Side-chain changes in a minibinder against an IS200/IS605 family transposase

The site on this bacterial IS200/IS605 family transposase posed a mixed chemical problem. It combined a strand with backbone groups open to hydrogen bonding, a patch of aliphatic and aromatic side chains, and loops bearing both basic and acidic residues. A 74-residue minibinder had to meet these surfaces within one small fold.

Target sequence: MQNYRKTPHITYDCKYHLVWLTKYRKKVMTGIIADRAREIIRGVCKENEVEIIKGHISKDHVHLIVSVPPYLSINKLAQDLKSKSSYKMLQENRELSKIFWGRHLWARGYFVATYGNITDEMIMEYIENQDEATENDDSFTVTD

Starting binder sequence: QFVGALGLTPEEAALMAEYLLDRLEAPPAPLSPRQRRAARKLKRFIRMSKTDPEAGARGFYAFLDAVDRRRRRQ

Folding the sequences together gives this model.
């Protein structure tokens, strides 16, 4: 695969939209469960020097806009976020563990796009416009 | 990479396509011509997934690749 090229030379942090779904789009991310997911996600980002620009946890998905250091791949970050939160939350919550047979809280895959200005693809513009970022200190909200 | 999806099973690709379509069609504004084209393509892949999940998923990934190529050249 030597013909494939990496992204352009970048000496700055890169910004990304990340979206991933709960397994089967189960609507389990509510109340205390969603609050715990937010806490764990914040912790993983802090440990990796990742800034959460905006975020939202809905009942069946997580939507993050993050600024990522150039030495960390977005794939690695996504896997860390999903695996650590899944492990901790299933370990801590028996009802979640029963729903998912103690295996995986999240769908296997994820969606990613580089976060940018108005020239970004139209899909990203609509996803970004659906954020409820105006009511929170760090713009990381949860749907009740 | 500017836009993409990774590791989705065919069933998960359909669910992700539905999610993206929901976001495109959510208020407040009418879709632009480009957004309307994207919505039509997502609807097609979702319909295809009902009878042929793997073909639907291939279409969805190809759509994201096309969007990604366009973004790379800008």
């Amino acid at each position: 695969m030597q013909n494939y090229r990496k992204t352009p030379h970048i000496t700055y942090d890169c910004k990304y939209h990340l979206v991933w779904l709960t397994k089967y789009r189960k609507k389990v991310m509510t109340g205390i469960i969603a609050d715990r997911a937010r806490e764990i996600i914040r912790g993983v980002c802090k440990e990796n020097e990742v800034e959460i620009i905006k975020g939202h946890i809905s009942k069946d998905h997580v939507h993050l806009i993050v600024s990522v250091p150039p030495y960390l791949s977005i794939n690695k970050l996504a896997q860390d976020l999903k695996s650590k939160s899944s492990y901790k939350m299933l370990q801590e919550n028996r009802e979640l563990s029963k729903i998912f047979w103690g295996r995986h809280l999240w769908a296997r895959g994820y969606f990613v796009a580089t976060y940018g200005n108005i020239t970004d693809e139209m899909i990203m513009e609509y996803i970004e416009n659906q954020d409820e970022a105006t009511e929170n200190d760090d713009s990381f909200t949860v749907t009740d | 990479q500017f836009v993409g999806a990774l590791g989705l099973t065919p069933e998960e690709a359909a669910l992700m396509a539905e999610y993206l379509l929901d976001r495109l069609e959510a208020p407040p504004a009418p879709l632009s011509p480009r957004q309307r084209r994207a919505a039509r393509k997502l609807k097609r892949f979702i319909r295809m997934s009902k009878t042929d999940p793997e073909a639907g998923a291939r279409g969805f990934y190809a759509f994201l690749d096309a969007v990604d190529r366009r973004r790379r050249r800008q």

Nothing was measured in a lab: all structures and outcomes here were computed predictions. In the starting model, the binder's short strand paired with the target between Y110 and T114, its first helix ran from target K23 toward I127, and its second and third helices met the target loop around M122. Each step changed the parent sequence, meaning the best binder up to that point.

Step 1. The predicted effect of Y19T+D22E+F63L on binding was strongly detrimental. In the parent, Y19 on the first helix rested against target V19 and H61, D22 grazed target R25, and F63 on the third helix touched target I123. The variant could not be placed reliably on the target. Replacing two aromatic rings with smaller side chains may have left too little packing surface, although no single change could be blamed.

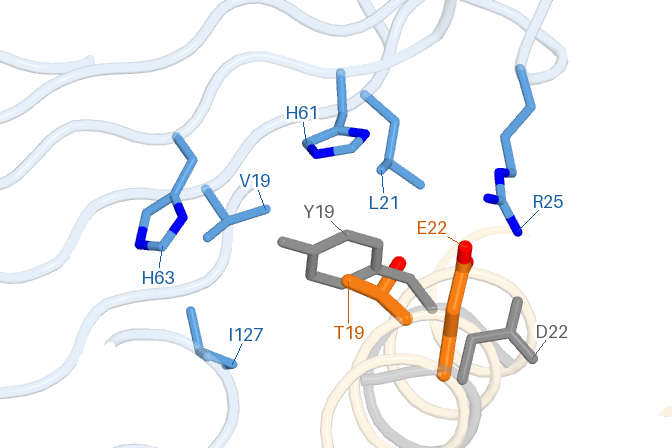
Y19T and D22E overlaid on the parent's pose near target V19, R25 and H61, with old side chains gray, new ones orange and target residues blue. Here and below, any dashes link polar atoms that lie close in one sampled model; the text goes by what most predictions agree on, which may be fewer bonds.

Step 2. The modelled affinity of G7Y+L8Q+T9Q came out far behind that of the parent sequence. In the loop after the binder's strand, L8 had lain against target G109, while G7 and T9 had only brushed target R108. No dependable complex emerged. This turn may have needed the flexibility of glycine, the nonpolar surface of leucine, or both.

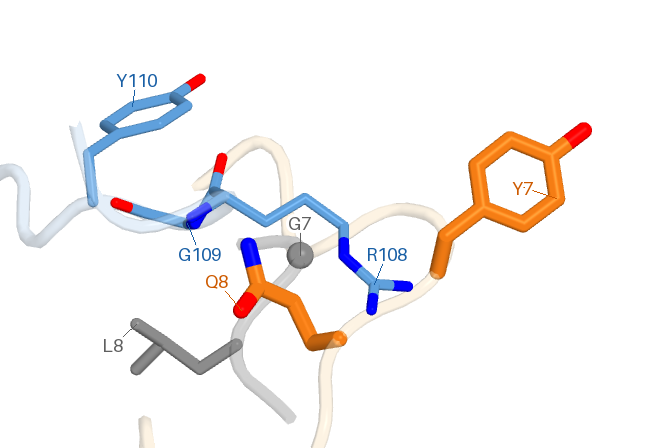
L8Q and G7Y overlaid on the parent's pose beside target R108, G109 and Y110.

Step 3. A5F+M16L+A29Y was predicted to be highly unfavorable for binding. Binder M16 had reached from the first helix to target L21, Y110 and F111, whereas both alanines had made only glancing contact. The variant's position was uncertain. Branched leucine may have fitted poorly where flexible methionine had sat, or the added rings may have crowded their surroundings.

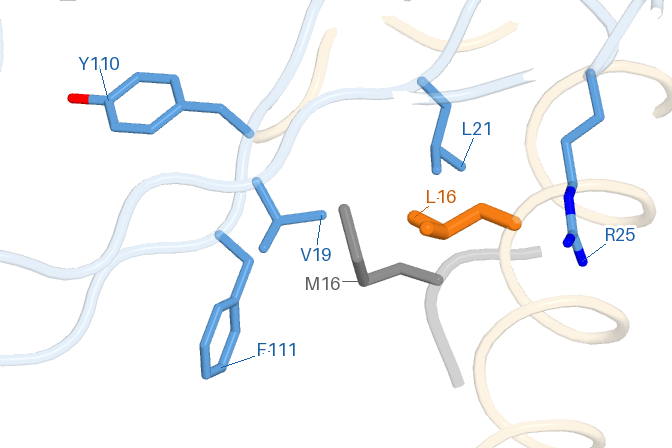
M16L overlaid on the parent's pose among target L21, Y110 and F111.

Step 4. The computed effect of L6I+E12D+Q35N on binding was favorable, and this variant became the parent sequence. I6 kept the strand's backbone hydrogen bond and packing with target Y110. On the first helix, D12 held the salt bridge to target K23 and the hydrogen bond to the R108 backbone but lost the one to G109, while binder T9 took over packing against target R108. N35 on the second helix still touched target M122, without glutamine's hydrogen bonds to M122 and Y126. These mostly reduced contacts did not explain the gain.

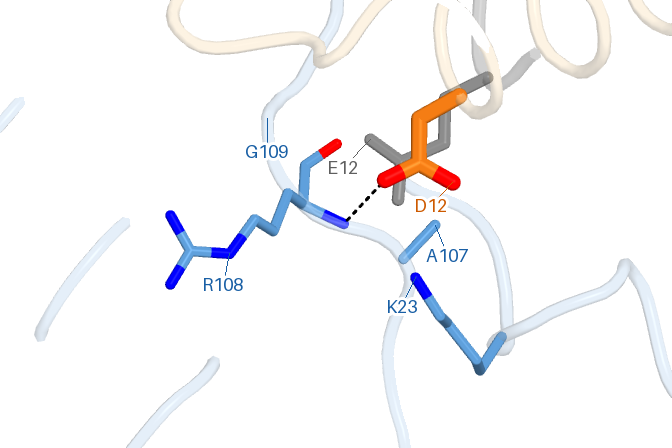
E12D beside target K23, A107, R108 and G109.

Step 5. Set against the new parent, R23L+F63V+R71L fell far behind in predicted affinity. On the first helix, position 23 traded target Q130 for I123 and Y126. On the third, V63 lost the contact that phenylalanine had made with target I123, and position 71 moved from target I118 and D120 to N117. The binder shifted, and its L24 left target Y126. Leucine may have been a poor substitute for long, charged arginine near these polar groups, or the smaller V63 may have loosened the packing.

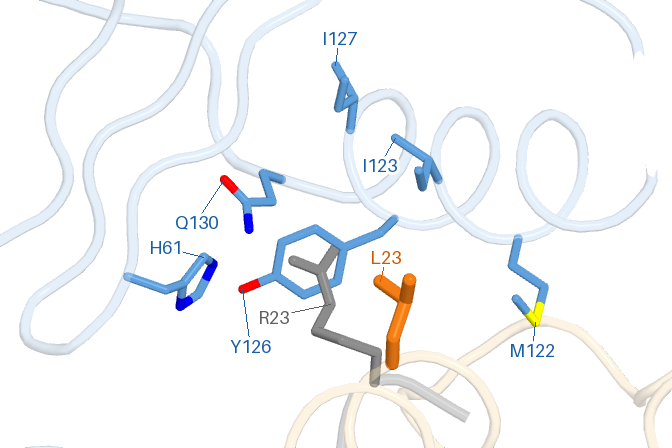
R23L near target I123, Y126, I127 and Q130.

Step 6. D12M+F63Y was very unfavorable for modelled binding. Binder D12 had paired with target K23, and F63 had leaned on target I123; the variant had no trustworthy placement. Methionine could not supply a salt bridge, a plausible cause, though tyrosine also brought a hydroxyl to a nonpolar contact.

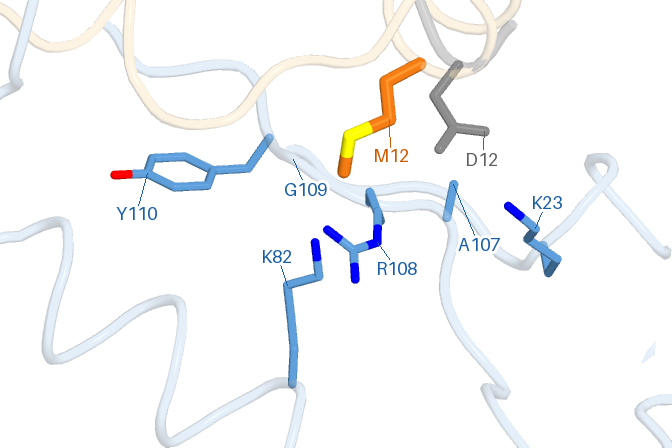
D12M overlaid on the parent's pose near target K23, A107 and R108.

Step 7. The expected effect of L8E+L15R+A38E on binding was severely detrimental. In the parent, L8 covered target G109, L15 on the first helix lay against target Y24 and R25, and A38 on the second met target M122. The variant's contacts could not be assigned. Each change put a charge at a nonpolar contact, where shedding water is costly, and R15 may also have been repelled by target R25.

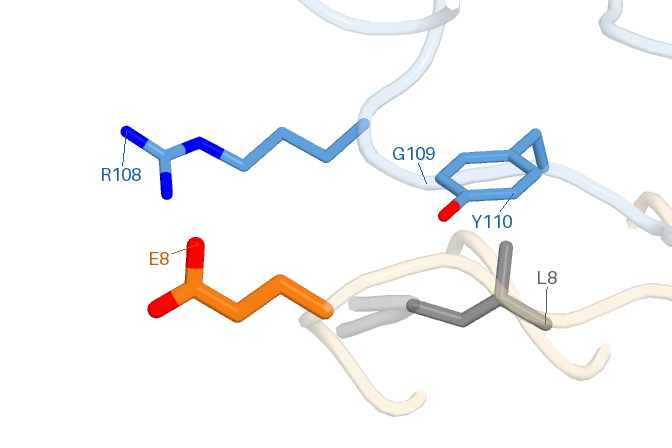
L8E overlaid on the parent's pose beside target R108, G109 and Y110.

Step 8. The computed affinity of F2I+G7S+N35H trailed the parent's by a wide margin. Just ahead of the binder's strand, F2 had spread over target Y16, V112 and T114. I2 kept only backbone pairing with target T114, and neighboring V3 lost target A113. S7 remained marginal and H35 still met target M122, which binder L24 now also touched. Loss of the ring's broad surface was the most visible explanation, though serine may have strained the turn.

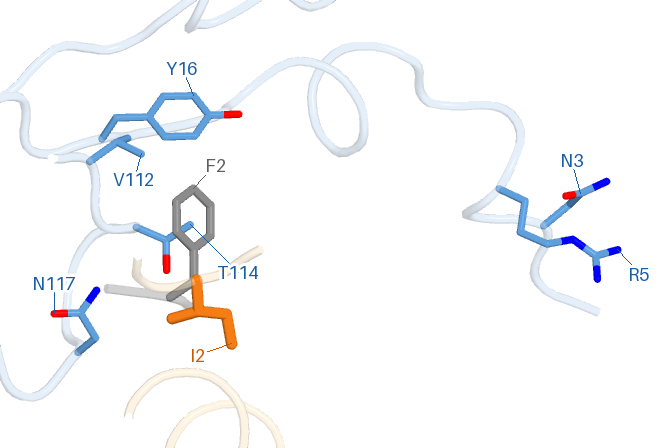
F2I near target Y16, V112 and T114.

Step 9. F2L+G4W+D12W was modelled as strongly unfavorable for binding. The changes removed the F2 ring and the acid that paired with target K23, and added bulk at G4, whose backbone had bonded to target V112. No credible bound arrangement was found. Lost packing, lost charge and crowding along the strand were all possible causes.

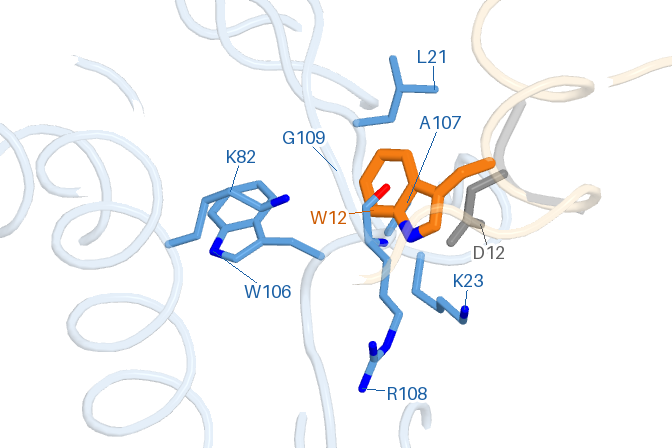
D12W overlaid on the parent's pose near target K23, A107, R108 and G109.

Step 10. The effect of L8A+L15F+D68E on predicted binding was sharply detrimental. Binder L8 had contacted target G109 and L15 had contacted target Y24 and R25, while D68 on the third helix had no lasting partner on the target. With the complex unresolved, the leucine changes were the likelier suspects: alanine offered less surface, and phenylalanine a larger, stiffer shape.

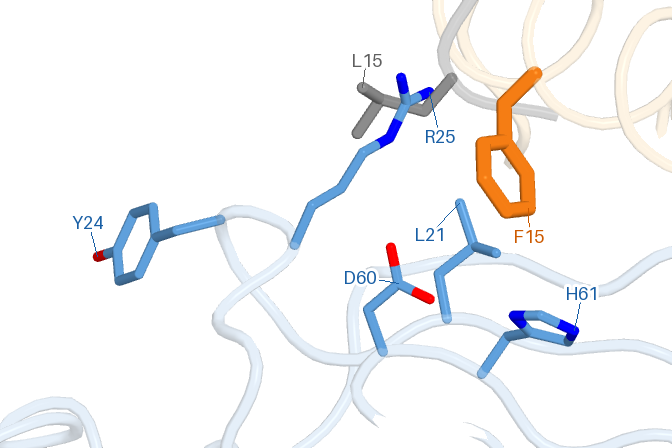
L15F near target L21, Y24 and R25.

Step 11. In modelled affinity, Y19W+V67W came out behind the parent sequence. W19 kept tyrosine's contacts with target V19, L21 and H61, adding R25 and a hydrogen bond to H61. On the third helix, W67 reached target I118, T119 and M122, where valine had scarcely made contact. However, the binder moved: its F2 lost target V112, its R23 went from target Q130 to Y126, and its L24 from target Y126 to M122. The local gains apparently did not pay for this rearrangement.

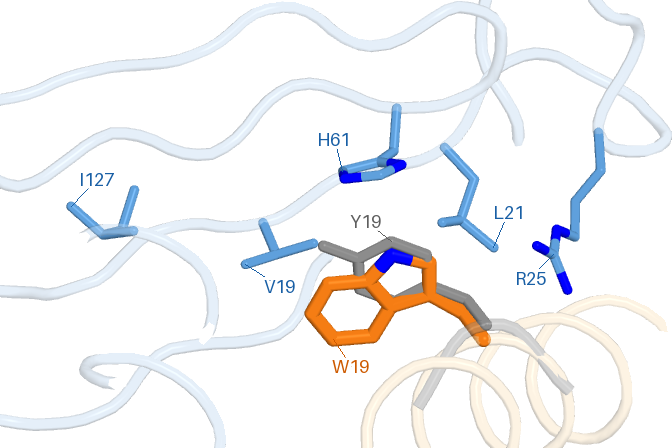
Y19W among target V19, L21, R25 and H61.

Step 12. L20M+L31V+R34L was predicted to be favorable for binding, and all three changes were carried forward. On the first helix, L20 had only skimmed target F111, I123 and I127, whereas M20 settled against F111 and I123. Loop residue 31 gave up a faint contact with target Y126, and L34 on the second helix touched target M122 as arginine had. Binder Q1 gained target T114, while V3 lost target A113. Methionine's longer reach into the hydrophobic patch was a reasonable explanation, but it was not tested alone.

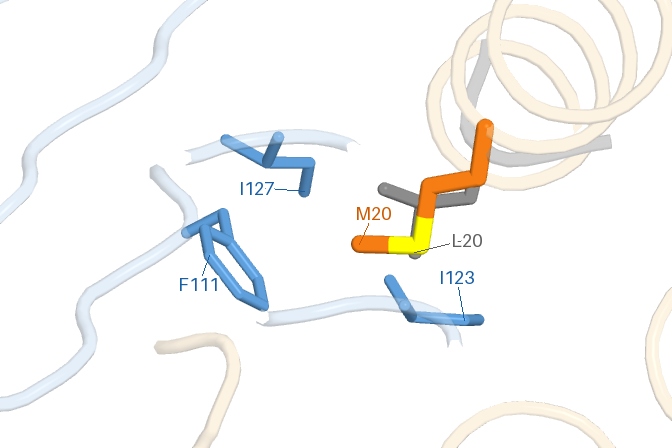
L20M beside target F111, I123 and I127.

Step 13. The modelled effect of D12E+V67W on binding was favorable, making this the next parent sequence. E12 kept the salt bridge with target K23 and regained the hydrogen bond to the G109 backbone. V67 had hardly reached target E121 and M122, but W67 lay against F111, I123 and M124. Binder G7 gained a backbone hydrogen bond to target R108 and R23 met target I127, while binder Q1, F2 and T9 gave up some contact. Tryptophan sat differently than in step 11, suggesting that its value depended on surrounding binder residues such as Y19 and M20.

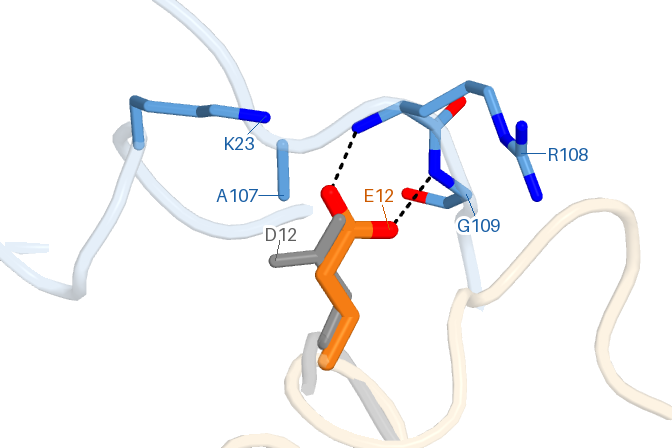
D12E beside target K23, A107, R108 and G109.

Step 14. The predicted affinity of I6A+E18D came out far behind that of this parent. A6 retained backbone pairing and packing with target Y110, and D18 on the first helix turned a slight contact with target R25 into a salt bridge. Binder A26 and L64 gained contacts with target Q130 and F111 respectively, while N35 lost a hydrogen bond to the backbone of target I123. The contacts did not readily explain so large a drop. Alanine's smaller surface and weaker preference for strands may have contributed.

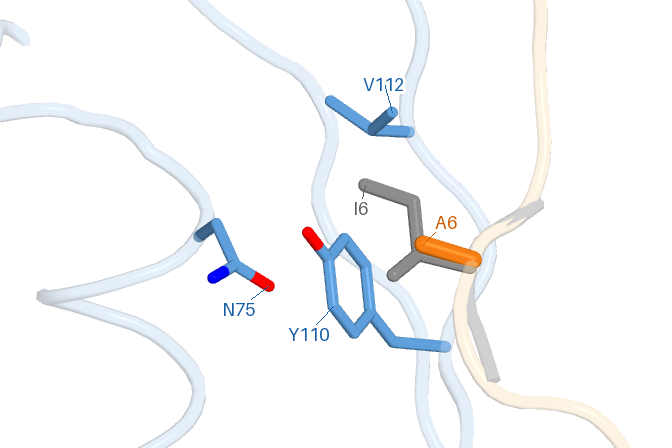
I6A near target N75, Y110 and V112.

Step 15. L8F+L24Y was computed to be unfavorable for binding. F8 kept target G109 and added Y110, and Y24 on the binder's first helix touched target I123 as leucine had. Elsewhere, binder M16 exchanged target Y110 for V19, and N35 lost both its packing with target M122 and its hydrogen bond to I123. The larger rings seemed to disturb neighbors that had already fitted.

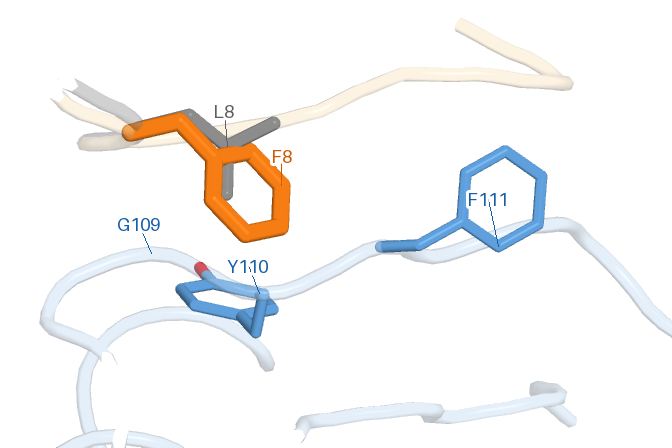
L8F beside target G109, Y110 and F111.

Step 16. The predicted effect of E12W+R23K+P28L on binding was heavily detrimental. Binder E12 had engaged target K23 and the loop from A107 to G109, R23 had hydrogen-bonded to the backbone of target Y126 and Q130, and loop residue P28 had grazed target Y126. The variant could not be positioned with confidence. As in steps 6 and 9, loss of the acid was a likely factor, and lysine may also have lacked arginine's hydrogen-bonding span.

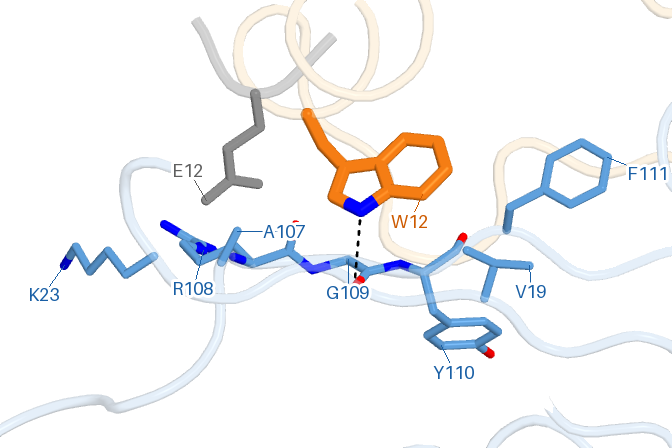
E12W near target K23, A107, R108 and G109.

Step 17. Compared with the parent sequence, A5L+L15A finished far behind in expected affinity. Strand residue A5 had lightly touched target Y110 and F111, and L15 had rested on target Y24 and R25. No reliable complex was obtained. Alanine was probably too short to replace L15, although added bulk at position 5, also present in step 3, could equally have interfered.

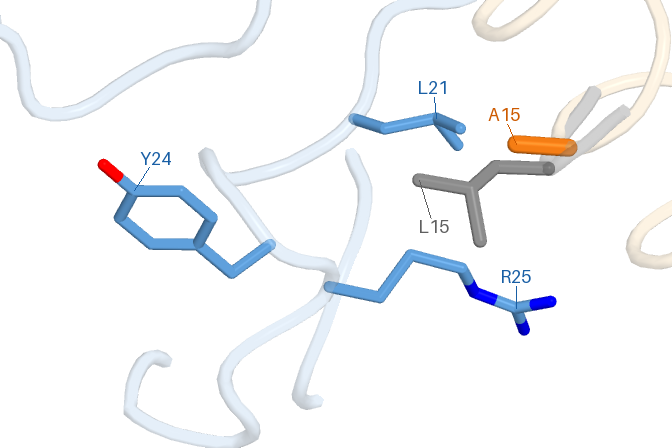
L15A near target L21, Y24 and R25.

Step 18. I6Y+L8Y+E12D was highly unfavorable for predicted binding. Y6 kept its pairing with target Y110 and added V112, while Y8 moved from target G109 to R108. D12 held target K23 but lost the hydrogen bond to G109, and binder G7 lost its bond to target R108. Since aspartate had been tolerated in step 4, distortion of the strand and turn by the tyrosines seemed the likelier cause.

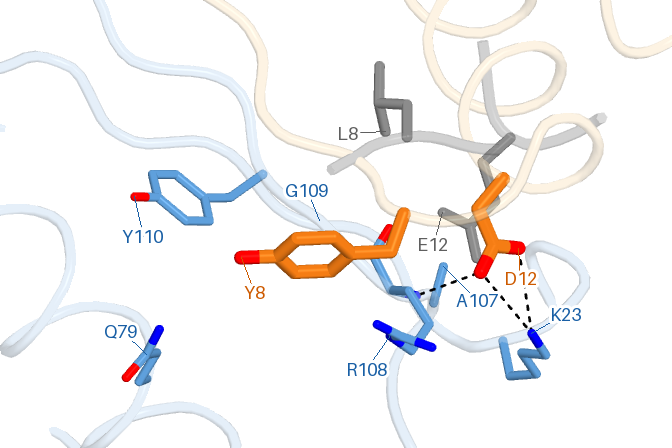
E12D and L8Y near target K23, R108, G109 and Y110.

The best design was the one from step 13, which differed from the start by L6I+L20M+L31V+R34L+Q35N+V67W. It was predicted to bind far better than the starting binder, and its interface was modelled with confidence.

Final binder sequence: QFVGAIGLTPEEAALMAEYMLDRLEAPPAPVSPLNRRAARKLKRFIRMSKTDPEAGARGFYAFLDAWDRRRRRQ

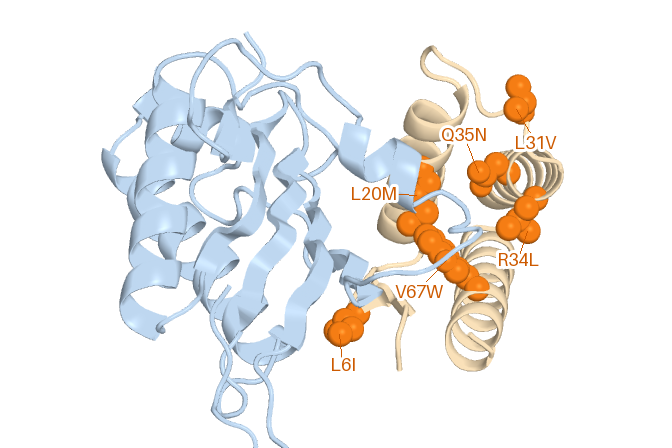
The whole final complex, with the target pale blue, the binder pale orange and side chains that differ from the start shown as orange spheres.

Because changes always came in groups, the preferences at single positions remained inferences. The predictions favored a binder that paired its backbone at positions 2, 4 and 6 with target T114, V112 and Y110, with an aromatic ring at 2, small residues at 4 and 5, and a branched aliphatic side chain at 6, followed by a G7 and L8 turn. They favored an acid at position 12 for target K23, with glutamate also reaching the backbone of both target R108 and G109. Along the first helix, the preferred set was L15 against target Y24 and R25, Y19 against target V19, L21 and H61, flexible methionines at 16 and 20 around target F111, and R23 bonding to the backbone of target Y126 and Q130. Binder N35 and W67 completed the cover around target I123.

The predictions disfavored variants that removed the acid at 12, put charges at nonpolar contacts, trimmed binder F2, I6, L15, Y19 or F63, or crowded the strand and turn with large rings. Extra bulk fared best where it reached target F111 and I123 and left the strand pairing and the salt bridge to target K23 in place.